Scientist: The target is a probable thymidylate kinase from Archaea.

Target sequence: MNLYMFIVFEGIDGAGKGTQAKMLAFWLRKRGYEVFLTKEPTNGEVGKLIKKILKKDEINPRSIALLFAADRAEHVDRIKKELDMGKIVLSERYLLSSLAYQGASGLELEWIYEINKFAIKPDLTIYLDIPPEVGLKRIKSRDLREFFERVEFLVKVREIYHTLINKEENIIVIDATKDIGDIQREIRRRLLL

Starting binder: MQKITAEIMEELMERYGPSEEDLLDLLRIFREFDEDYDEEDLEGEEFDLDLVEFMLRFDYGDD

A model of the two together, with the target as the first chain:
């Protein structure tokens, strides 16, 4: 039986990554596993700066990409420590998020890979697939104009995600339009045996 | 986002059957994400009682 130790949840906004990660963490802990539940951007100094910048603005896409890479470099050090302690690590978002979102912003994927060369490979990625308009409707939006602009952008993000996941063997693709419970049952089924 | 009072914790344990330690472990999972606060969470990552009850029903509910 292969035990996955570093598991990443990927998908566009509204796919339910955080909910599924919390549910899986709770279930694994009840089964006797130690679990480190985390996400990117992190709550570290670089992660906080990213969150602040994303609220404001028009900033150079390369600057944002470099900040995500910096935050990830700190995060990888933490992830390695938790893995060395024998914990399962569950992360909401990781390297594929940078590739999908920053690629959709017009940056070359080769360059995004290069600035993230230090990133360790997850044992498993759980990709929650959802159409952008469905995902965004699950999320309260304050601005209808932003809604349509976000749909257009997330279509590009999803297209890049689909390209990336087709090249990898350690990815589970799940239809995230299903009920939260059905998604979680599928995740657990794919992990158990 | 809502705080869970002692009365609410007692009701959850009576209704769904987790131990106090299991319920506290569940709540700590939510706190771990709150300390990682996403900027404008799209509503979804916030701690709420509805999700807590769903998770308890999902793992402790009678079939």
């Amino acid at each position: 039986m292969n035990l996955y130790m570093f598991i990443v949840f990927e998908g566009i906004d509204g796919a339910g990554k955080g909910t599924q990660a919390k549910m899986l963490a709770f279930w694994l802990r009840k089964r006797g596993y130690e679990v480190f539940l985390t996400k990117e951007p992190t709550n570290g100094e670089v992660g906080k700066l990213i969150k602040k910048i994303l609220k404001k603005d028009e900033i150079n896409p390369r600057s944002i990409a470099l900040l995500f890479a910096a935050d990830r470099a700190e995060h990888v050090d933490r992830i390695k420590k938790e893995l060395d302690m024998g914990k399962i690590v569950l992360s909401e978002r990781y390297l594929l998020s940078s590739l999908a979102y920053q690629g959709a912003s017009g940056l070359e994927l080769e360059w995004i890979y290069e600035i993230n060369k230090f990133a360790i490979k997850p044992d498993l990625t759980i990709y929650l697939d959802i159409p952008p308009e469905v995902g965004l409707k699950r999320i309260k939006s304050r601005d209808l104009r932003e809604f349509f602009e976000r749909v257009e952008f997330l279509v590009k993000v999803r297209e890049i995600y689909h390209t990336l996941i087709n090249k990898e063997e350690n990815i589970i693709v799940i239809d995230a339009t299903k009920d939260i419970g059905d998604i979680q049952r599928e995740i657990r089924r794919r992990l158990l045996l | 986002m809502q705080k869970i009072t002692a009365e609410i914790m007692e009701e959850l344990m009576e209704r769904y059957g987790p131990s106090e330690e299991d319920l506290l472990d569940l709540l700590r999972i939510f706190r771990e994400f709150d300390e990682d606060y996403d900027e404008e969470d799209l509503e979804g990552e916030e701690f709420d009682l509805d999700l807590v009850e769903f998770m308890l029903r999902f793992d402790y509910g009678d079939d």

Colleague: Every structure and every effect on binding here is computed from a model of the interface, not measured.

Scientist: The first trial is L26V/E32R/E45Q. Binder Leu26 rests on target Phe26, binder Glu32 forms a salt bridge with target Arg29, and binder Glu45 has no steady contact. Does predicted binding go down?

Colleague: Yes, steeply, and no reliable pose emerges. Arginine may repel the target arginine that glutamate attracted, though the other mutations could contribute.

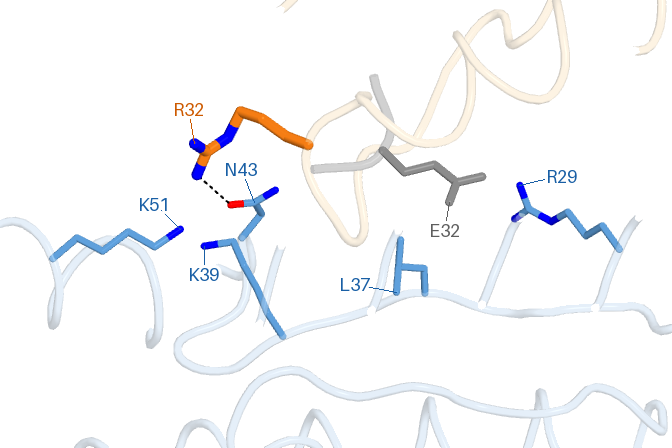
E32R near target Arg29, Leu37 and Lys39, with the old side chain gray, the new one orange and target residues blue. Throughout, dashed lines are the polar contacts of just the one model drawn; a bond that most other predictions lack is treated as absent in the text.

Scientist: Next is D36G/E40D/F54L. The binder's loop residues Asp36 and Glu40 make no lasting contact, while its Phe54, in helix 3, packs against target Met23 and Ile180. If built, would this beat the parent sequence?

Colleague: Probably not; they are predicted to be even. Binder Leu54 keeps both partners, Gly36 grazes target Asn43, and Asp40 stays free. A nonpolar side chain seems sufficient at 54, without an aromatic ring.

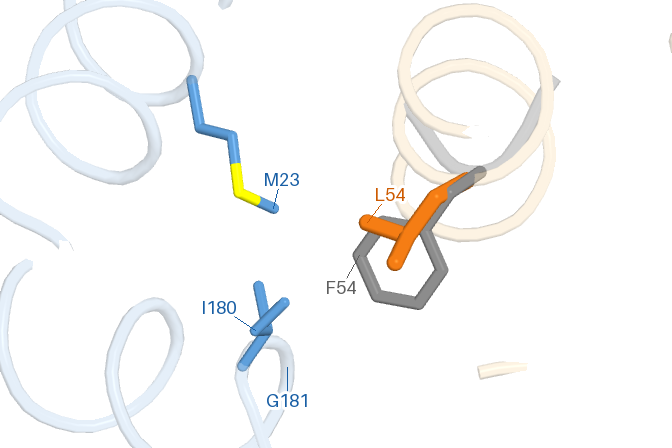
F54L beside target Met23, Ile180 and Gly181.

Scientist: In F33E/E45W/Y60G, binder Phe33 starts against target Gly18, Lys22, Leu37, Lys39 and Glu92, with a backbone hydrogen bond to Lys39. Binder Tyr60 lies on target Phe26 and Lys30, and position 45 is free. Better or worse?

Colleague: Far worse in the prediction, with no dependable pose. Removing two rings probably costs considerable packing, and binder Glu33 might also repel target Glu92.

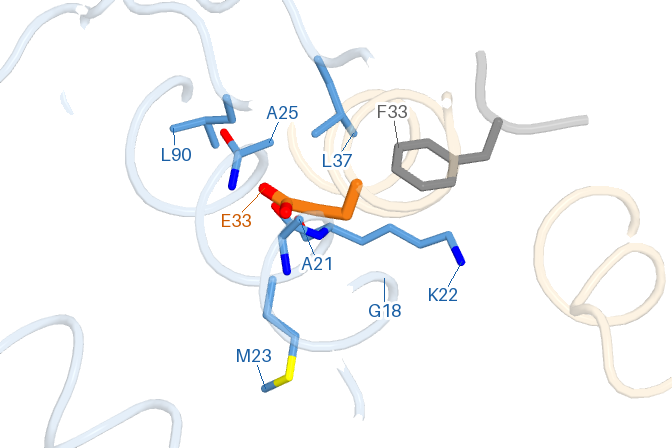
F33E laid onto the earlier design's pose, near target Gly18, Lys22 and Leu37.

Scientist: F30D/E45G/F54D changes that loop position again, along with binder Phe30, which leans on target Lys22, and binder Phe54, on target Met23 and Ile180. Does binding weaken?

Colleague: Yes, the predicted drop is large, and the binder cannot be placed confidently. Aspartate is costly to shield from water, so it plausibly suits the nonpolar patch at 54 poorly. Its share of the loss isn't isolated.

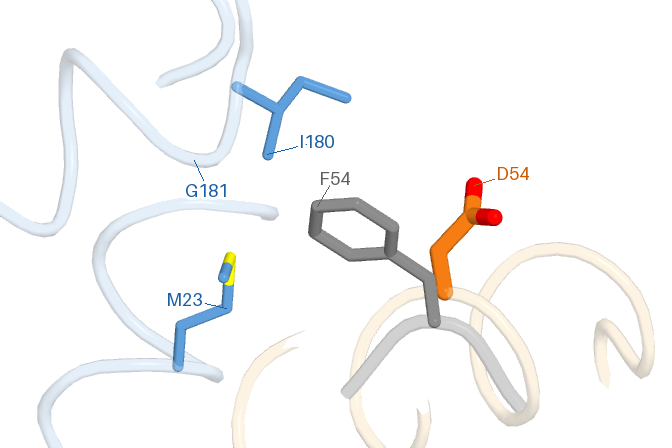
F54D beside target Met23, Ile180 and Gly181.

Scientist: What about F30I/F33H/D36G? Binder Phe30 touches target Lys22, binder Phe33 sits among target Gly18, Lys22, Leu37, Lys39 and Glu92, and binder Asp36 is free. Would it outdo the parent sequence?

Colleague: Most likely, yes, by prediction, and it becomes the parent sequence. Binder Ile30 still meets target Lys22, and Gly36 brushes target Asn43. Binder His33 packs against target Gly18, Lys22 and Leu37, keeps the backbone bond to Lys39 and adds a hydrogen bond to Glu92. A polar ring may suit this partly charged site, though the three mutations share the credit.

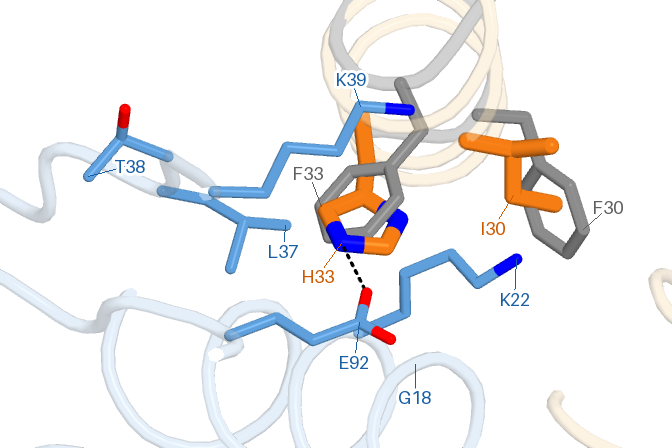
F33H and F30I with target Gly18, Lys22, Leu37, Lys39 and Glu92.

Scientist: I29L/H33W/D59E replaces that histidine and two other binder residues. Ile29, in helix 2, contacts target Lys22, Ala25, Phe26 and Arg29. Asp59 touches target Phe26 and pairs with Arg188. Is binding stronger or weaker?

Colleague: Weaker, as modelled. Binder Leu29 adds target Leu37, Glu59 keeps both partners, and Asp22 gains a salt bridge to target Lys30. Binder Trp33 packs widely, reaching target Ala21, but lacks both of the histidine's hydrogen bonds, and binder Tyr60 leaves target Phe26 and Lys30. Those losses may outweigh the extra packing.

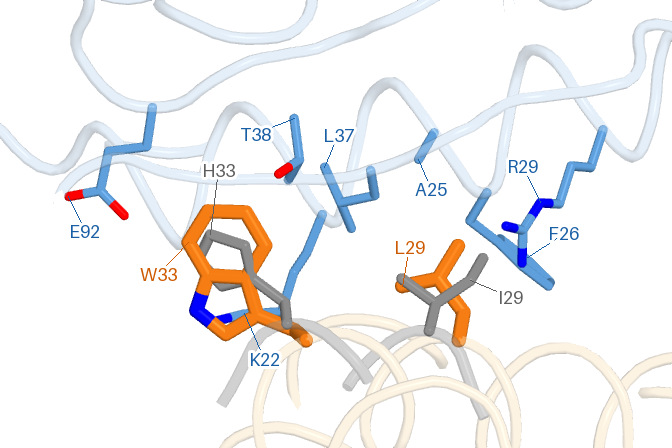
H33W and I29L with target Lys22, Ala25, Phe26, Leu37 and Glu92.

Scientist: Now E32M/D59E. In this parent sequence, binder Glu32 only skims target Arg29, while Asp59 still meets target Phe26 and Arg188. Does predicted binding fall?

Colleague: No, it rises instead, and both mutations are kept. Binder Met32 reaches target Phe36 and Leu37, while Glu59 preserves the packing and salt bridge. Trading an underused charge for nonpolar contact is the likelier explanation, although neither mutation appears alone.

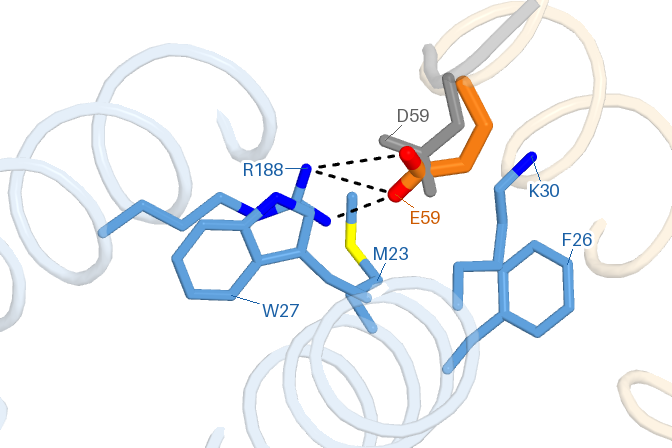
D59E with target Phe26, Lys30 and Arg188.

Scientist: D22R/L26I/M32R alters binder helix 2, where Asp22 pairs with target Lys30, Leu26 touches target Phe26, and Met32 lies on target Phe36 and Leu37. Would this variant come out ahead?

Colleague: Probably not; it is predicted to fall far short. Binder Ile26 keeps its partner, but Arg22 loses the salt bridge and Arg32 sits near target Lys22 and Lys39. The pose shifts: binder Ile30 and Met55 gain contacts, while Asp25 parts from target Arg29 and His33 from target Gly18 and Lys22. Charge repulsion is a likely cause.

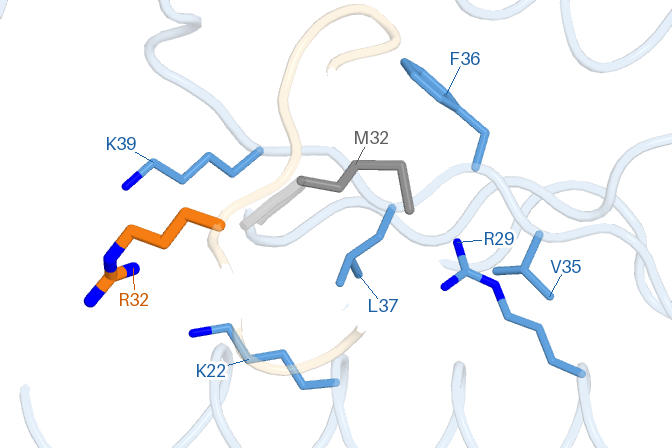
M32R near target Lys22, Phe36, Leu37 and Lys39.

Scientist: With I29R/M32L, the binder changes Ile29, against target Lys22, Ala25, Phe26 and Arg29, and Met32, against target Phe36 and Leu37. Would it bind better or worse?

Colleague: Much worse, according to the prediction. Binder Arg29 touches target Ala25 and hydrogen-bonds to the backbone of Val35, but lies close to the target's own Arg29. Binder Leu32 finds no stable partner, His33 loses target Gly18, and Asp34 and Met55 lose target Lys22. Repulsion and lost packing probably combine.

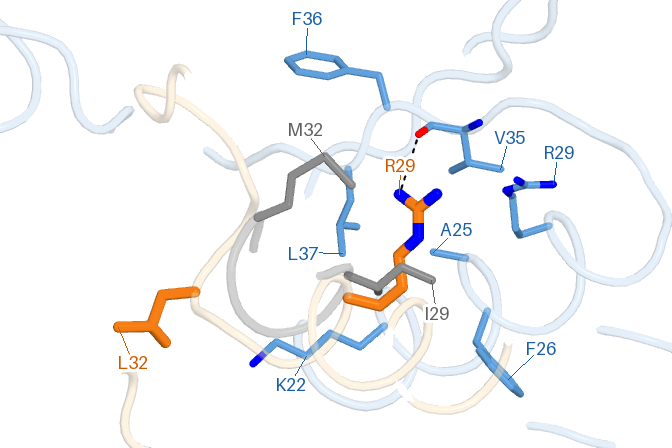
I29R and M32L with target Ala25, Arg29, Val35 and Leu37.

Scientist: L51Q/F54K/E59N is all in binder helix 3. Leu51 grazes target Thr19 and Lys22, Phe54 covers target Met23 and Ile180, and Glu59 meets target Phe26 and Arg188. Does binding decline?

Colleague: Yes, sharply, in the model. Binder Gln51 gains a hydrogen bond to target Lys22, but Lys54 hardly reaches target Ile180, and Asn59 keeps target Phe26 without the salt bridge. Binder His33 also stops packing against target Lys39. One hydrogen bond apparently cannot replace nonpolar packing and a charge pair.

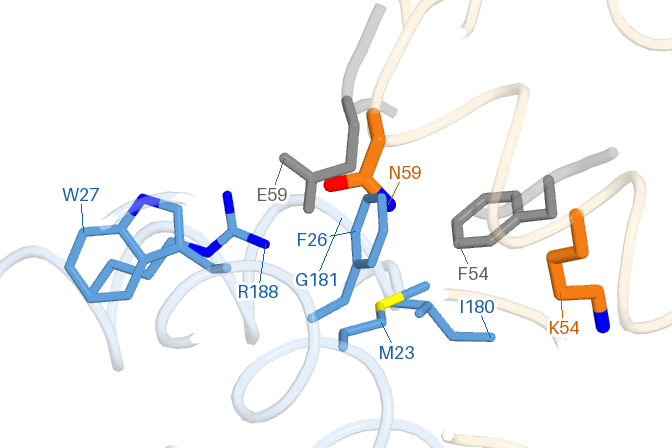
E59N and F54K with target Met23, Phe26, Ile180 and Arg188.

Scientist: Consider I29E/E35K/F58L. Binder Ile29 lies against target Lys22, Ala25, Phe26 and Arg29, and Glu35 has a backbone hydrogen bond with target Asn43. Binder Phe58 spans target Met23, Gly181, Gln184, Arg185 and Arg188. If made, would this surpass the parent sequence?

Colleague: Probably not; it is predicted to trail badly, with no trustworthy pose. Glutamate at 29 may disrupt nonpolar packing despite the positive neighbours, and leucine may cover less than the ring at 58. The effects can't be separated.

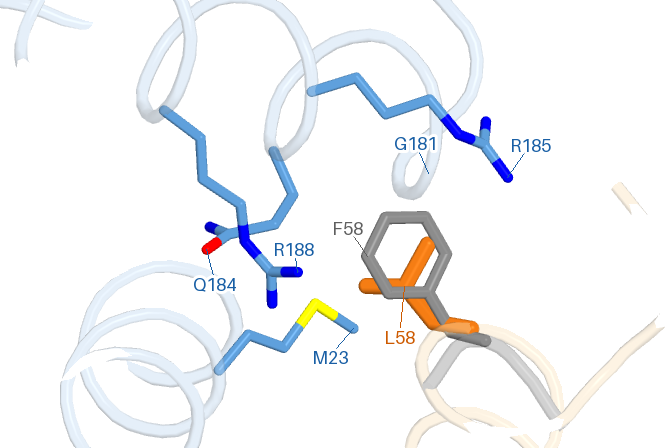
F58L among target Met23, Gly181, Gln184, Arg185 and Arg188.

Scientist: D34N/F58I/E59Y also replaces that ring. Binder Asp34 forms a salt bridge with target Lys22, and binder Glu59 forms one with target Arg188 while touching Phe26. Which way does binding move?

Colleague: Far downward, as computed, and the pose is uncertain. Neither new residue at 34 or 59 can form a salt bridge, which could explain the loss, so Phe58's importance remains a suspicion.

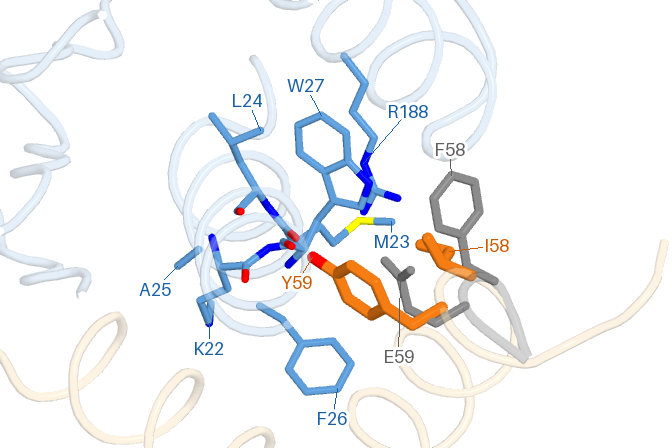
F58I and E59Y laid onto the earlier design's pose, near target Met23, Phe26 and Arg188.

Scientist: Then I29V/M32I/D63Q. Binder Ile29 contacts target Lys22, Ala25, Phe26 and Arg29, Met32 contacts target Phe36 and Leu37, and the binder's terminal Asp63 brushes target Arg185. Does predicted binding drop?

Colleague: No, it goes up, making this the parent sequence. Binder Val29 gives up target Ala25 but keeps the rest, Ile32 holds only target Leu37, and Gln63 has no steady partner. Positions 29 and 32 stay nonpolar, but the contacts don't explain the gain.

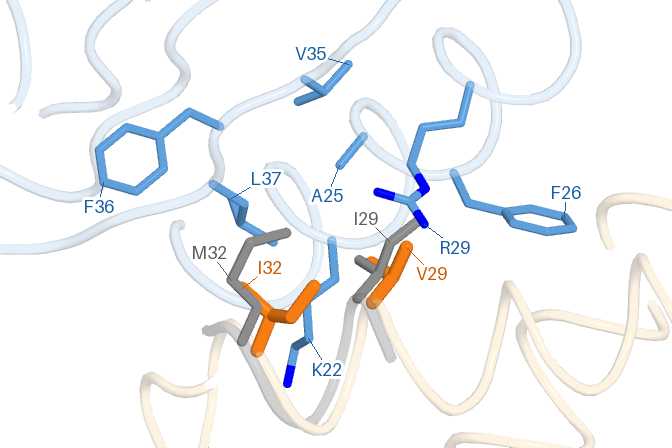
I29V and M32I with target Lys22, Phe26, Arg29 and Leu37.

Scientist: In Q2E/D38T/E59D, binder Gln2 and Asp38 are loop residues without lasting contacts, and Glu59 meets target Phe26 and Arg188. Would it beat the parent sequence?

Colleague: Probably not; the predictions are about level. Both loop positions stay free, and binder Asp59 loses target Phe26 but retains the bridge to Arg188. Charge seems to matter more than length here.

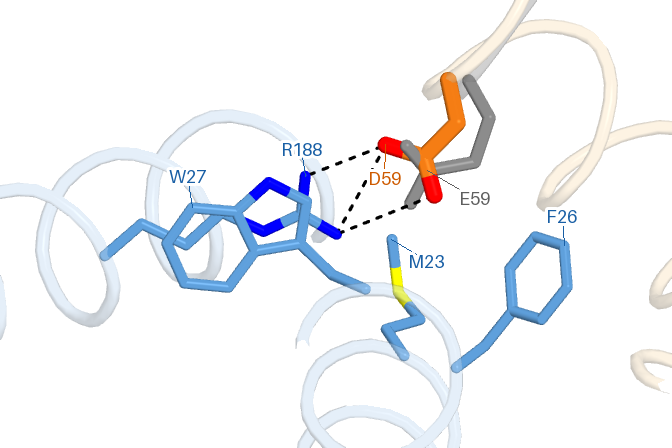
E59D with target Phe26 and Arg188.

Scientist: And I32M/E35T/E40D? Binder Ile32 touches target Leu37, Glu35 has its backbone bond with target Asn43, and Glu40 is free. Better or worse?

Colleague: Neither; predicted binding is about the same. Binder Met32 reaches target Phe36 as well as Leu37, Thr35 keeps the backbone bond, and Asp40 stays free. Binder Asp34 swaps its bridge to target Lys22 for a backbone bond with Asn43, Leu51 packs against target Lys22, and His33 loses its backbone bond to target Lys39. These changes may cancel.

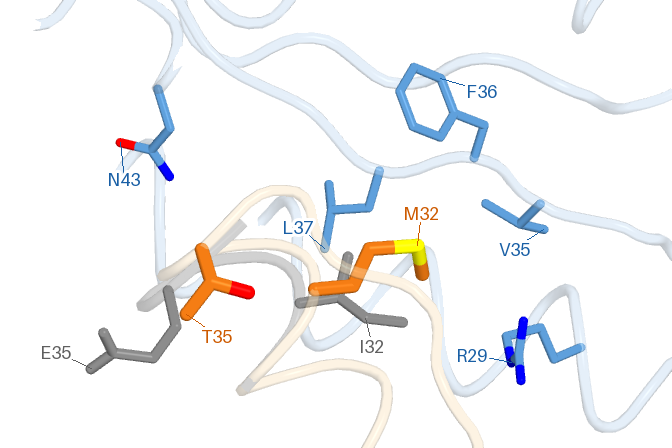
I32M and E35T with target Phe36, Leu37 and Asn43.

Scientist: Which design is best overall?

Colleague: The one carrying I29V/F30I/E32I/F33H/D36G/D59E/D63Q, which has a confidently modelled interface and is predicted to bind far better than the start.

Final binder: MQKITAEIMEELMERYGPSEEDLLDLLRVIRIHDEGYDEEDLEGEEFDLDLVEFMLRFEYGDQ

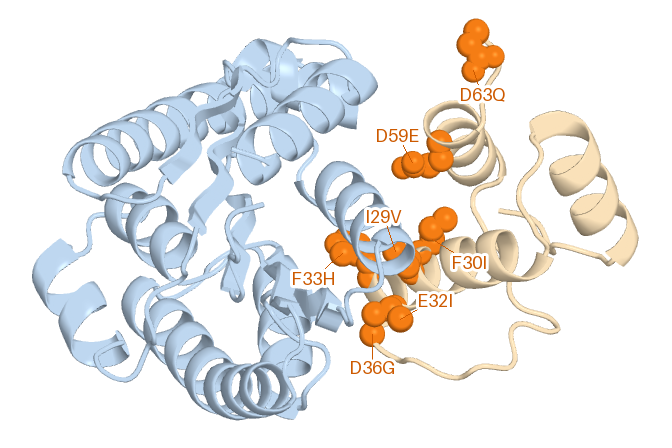
The whole final complex, with the target pale blue, the binder pale orange and side chains that differ from the start as orange spheres.

Scientist: What does this target want from a binder?

Colleague: The predictions favor nonpolar packing from two helices, supported by acidic side chains. In binder helix 2, Leu26, Val29 and Ile30 cover target Phe26 and Lys22, while isoleucine or methionine at 32 reaches target Leu37. Binder His33 combines packing with hydrogen bonds to target Lys39 and Glu92.

In binder helix 3, phenylalanine or leucine at 54 covers target Met23 and Ile180, Met55 meets target Lys22 and Met23, Phe58 spans target Met23 and the helix bearing Arg188, and Tyr60 contacts target Phe26 and Lys30. Binder Asp25, Asp34 and either acid at 59 pair with target Arg29, Lys22 and Arg188, respectively.

With the caution that mutations came in groups, the predictions favor avoiding arginine at binder position 32, charged side chains at 29 or 54, and the loss of the ring at 58 or the acid at 59.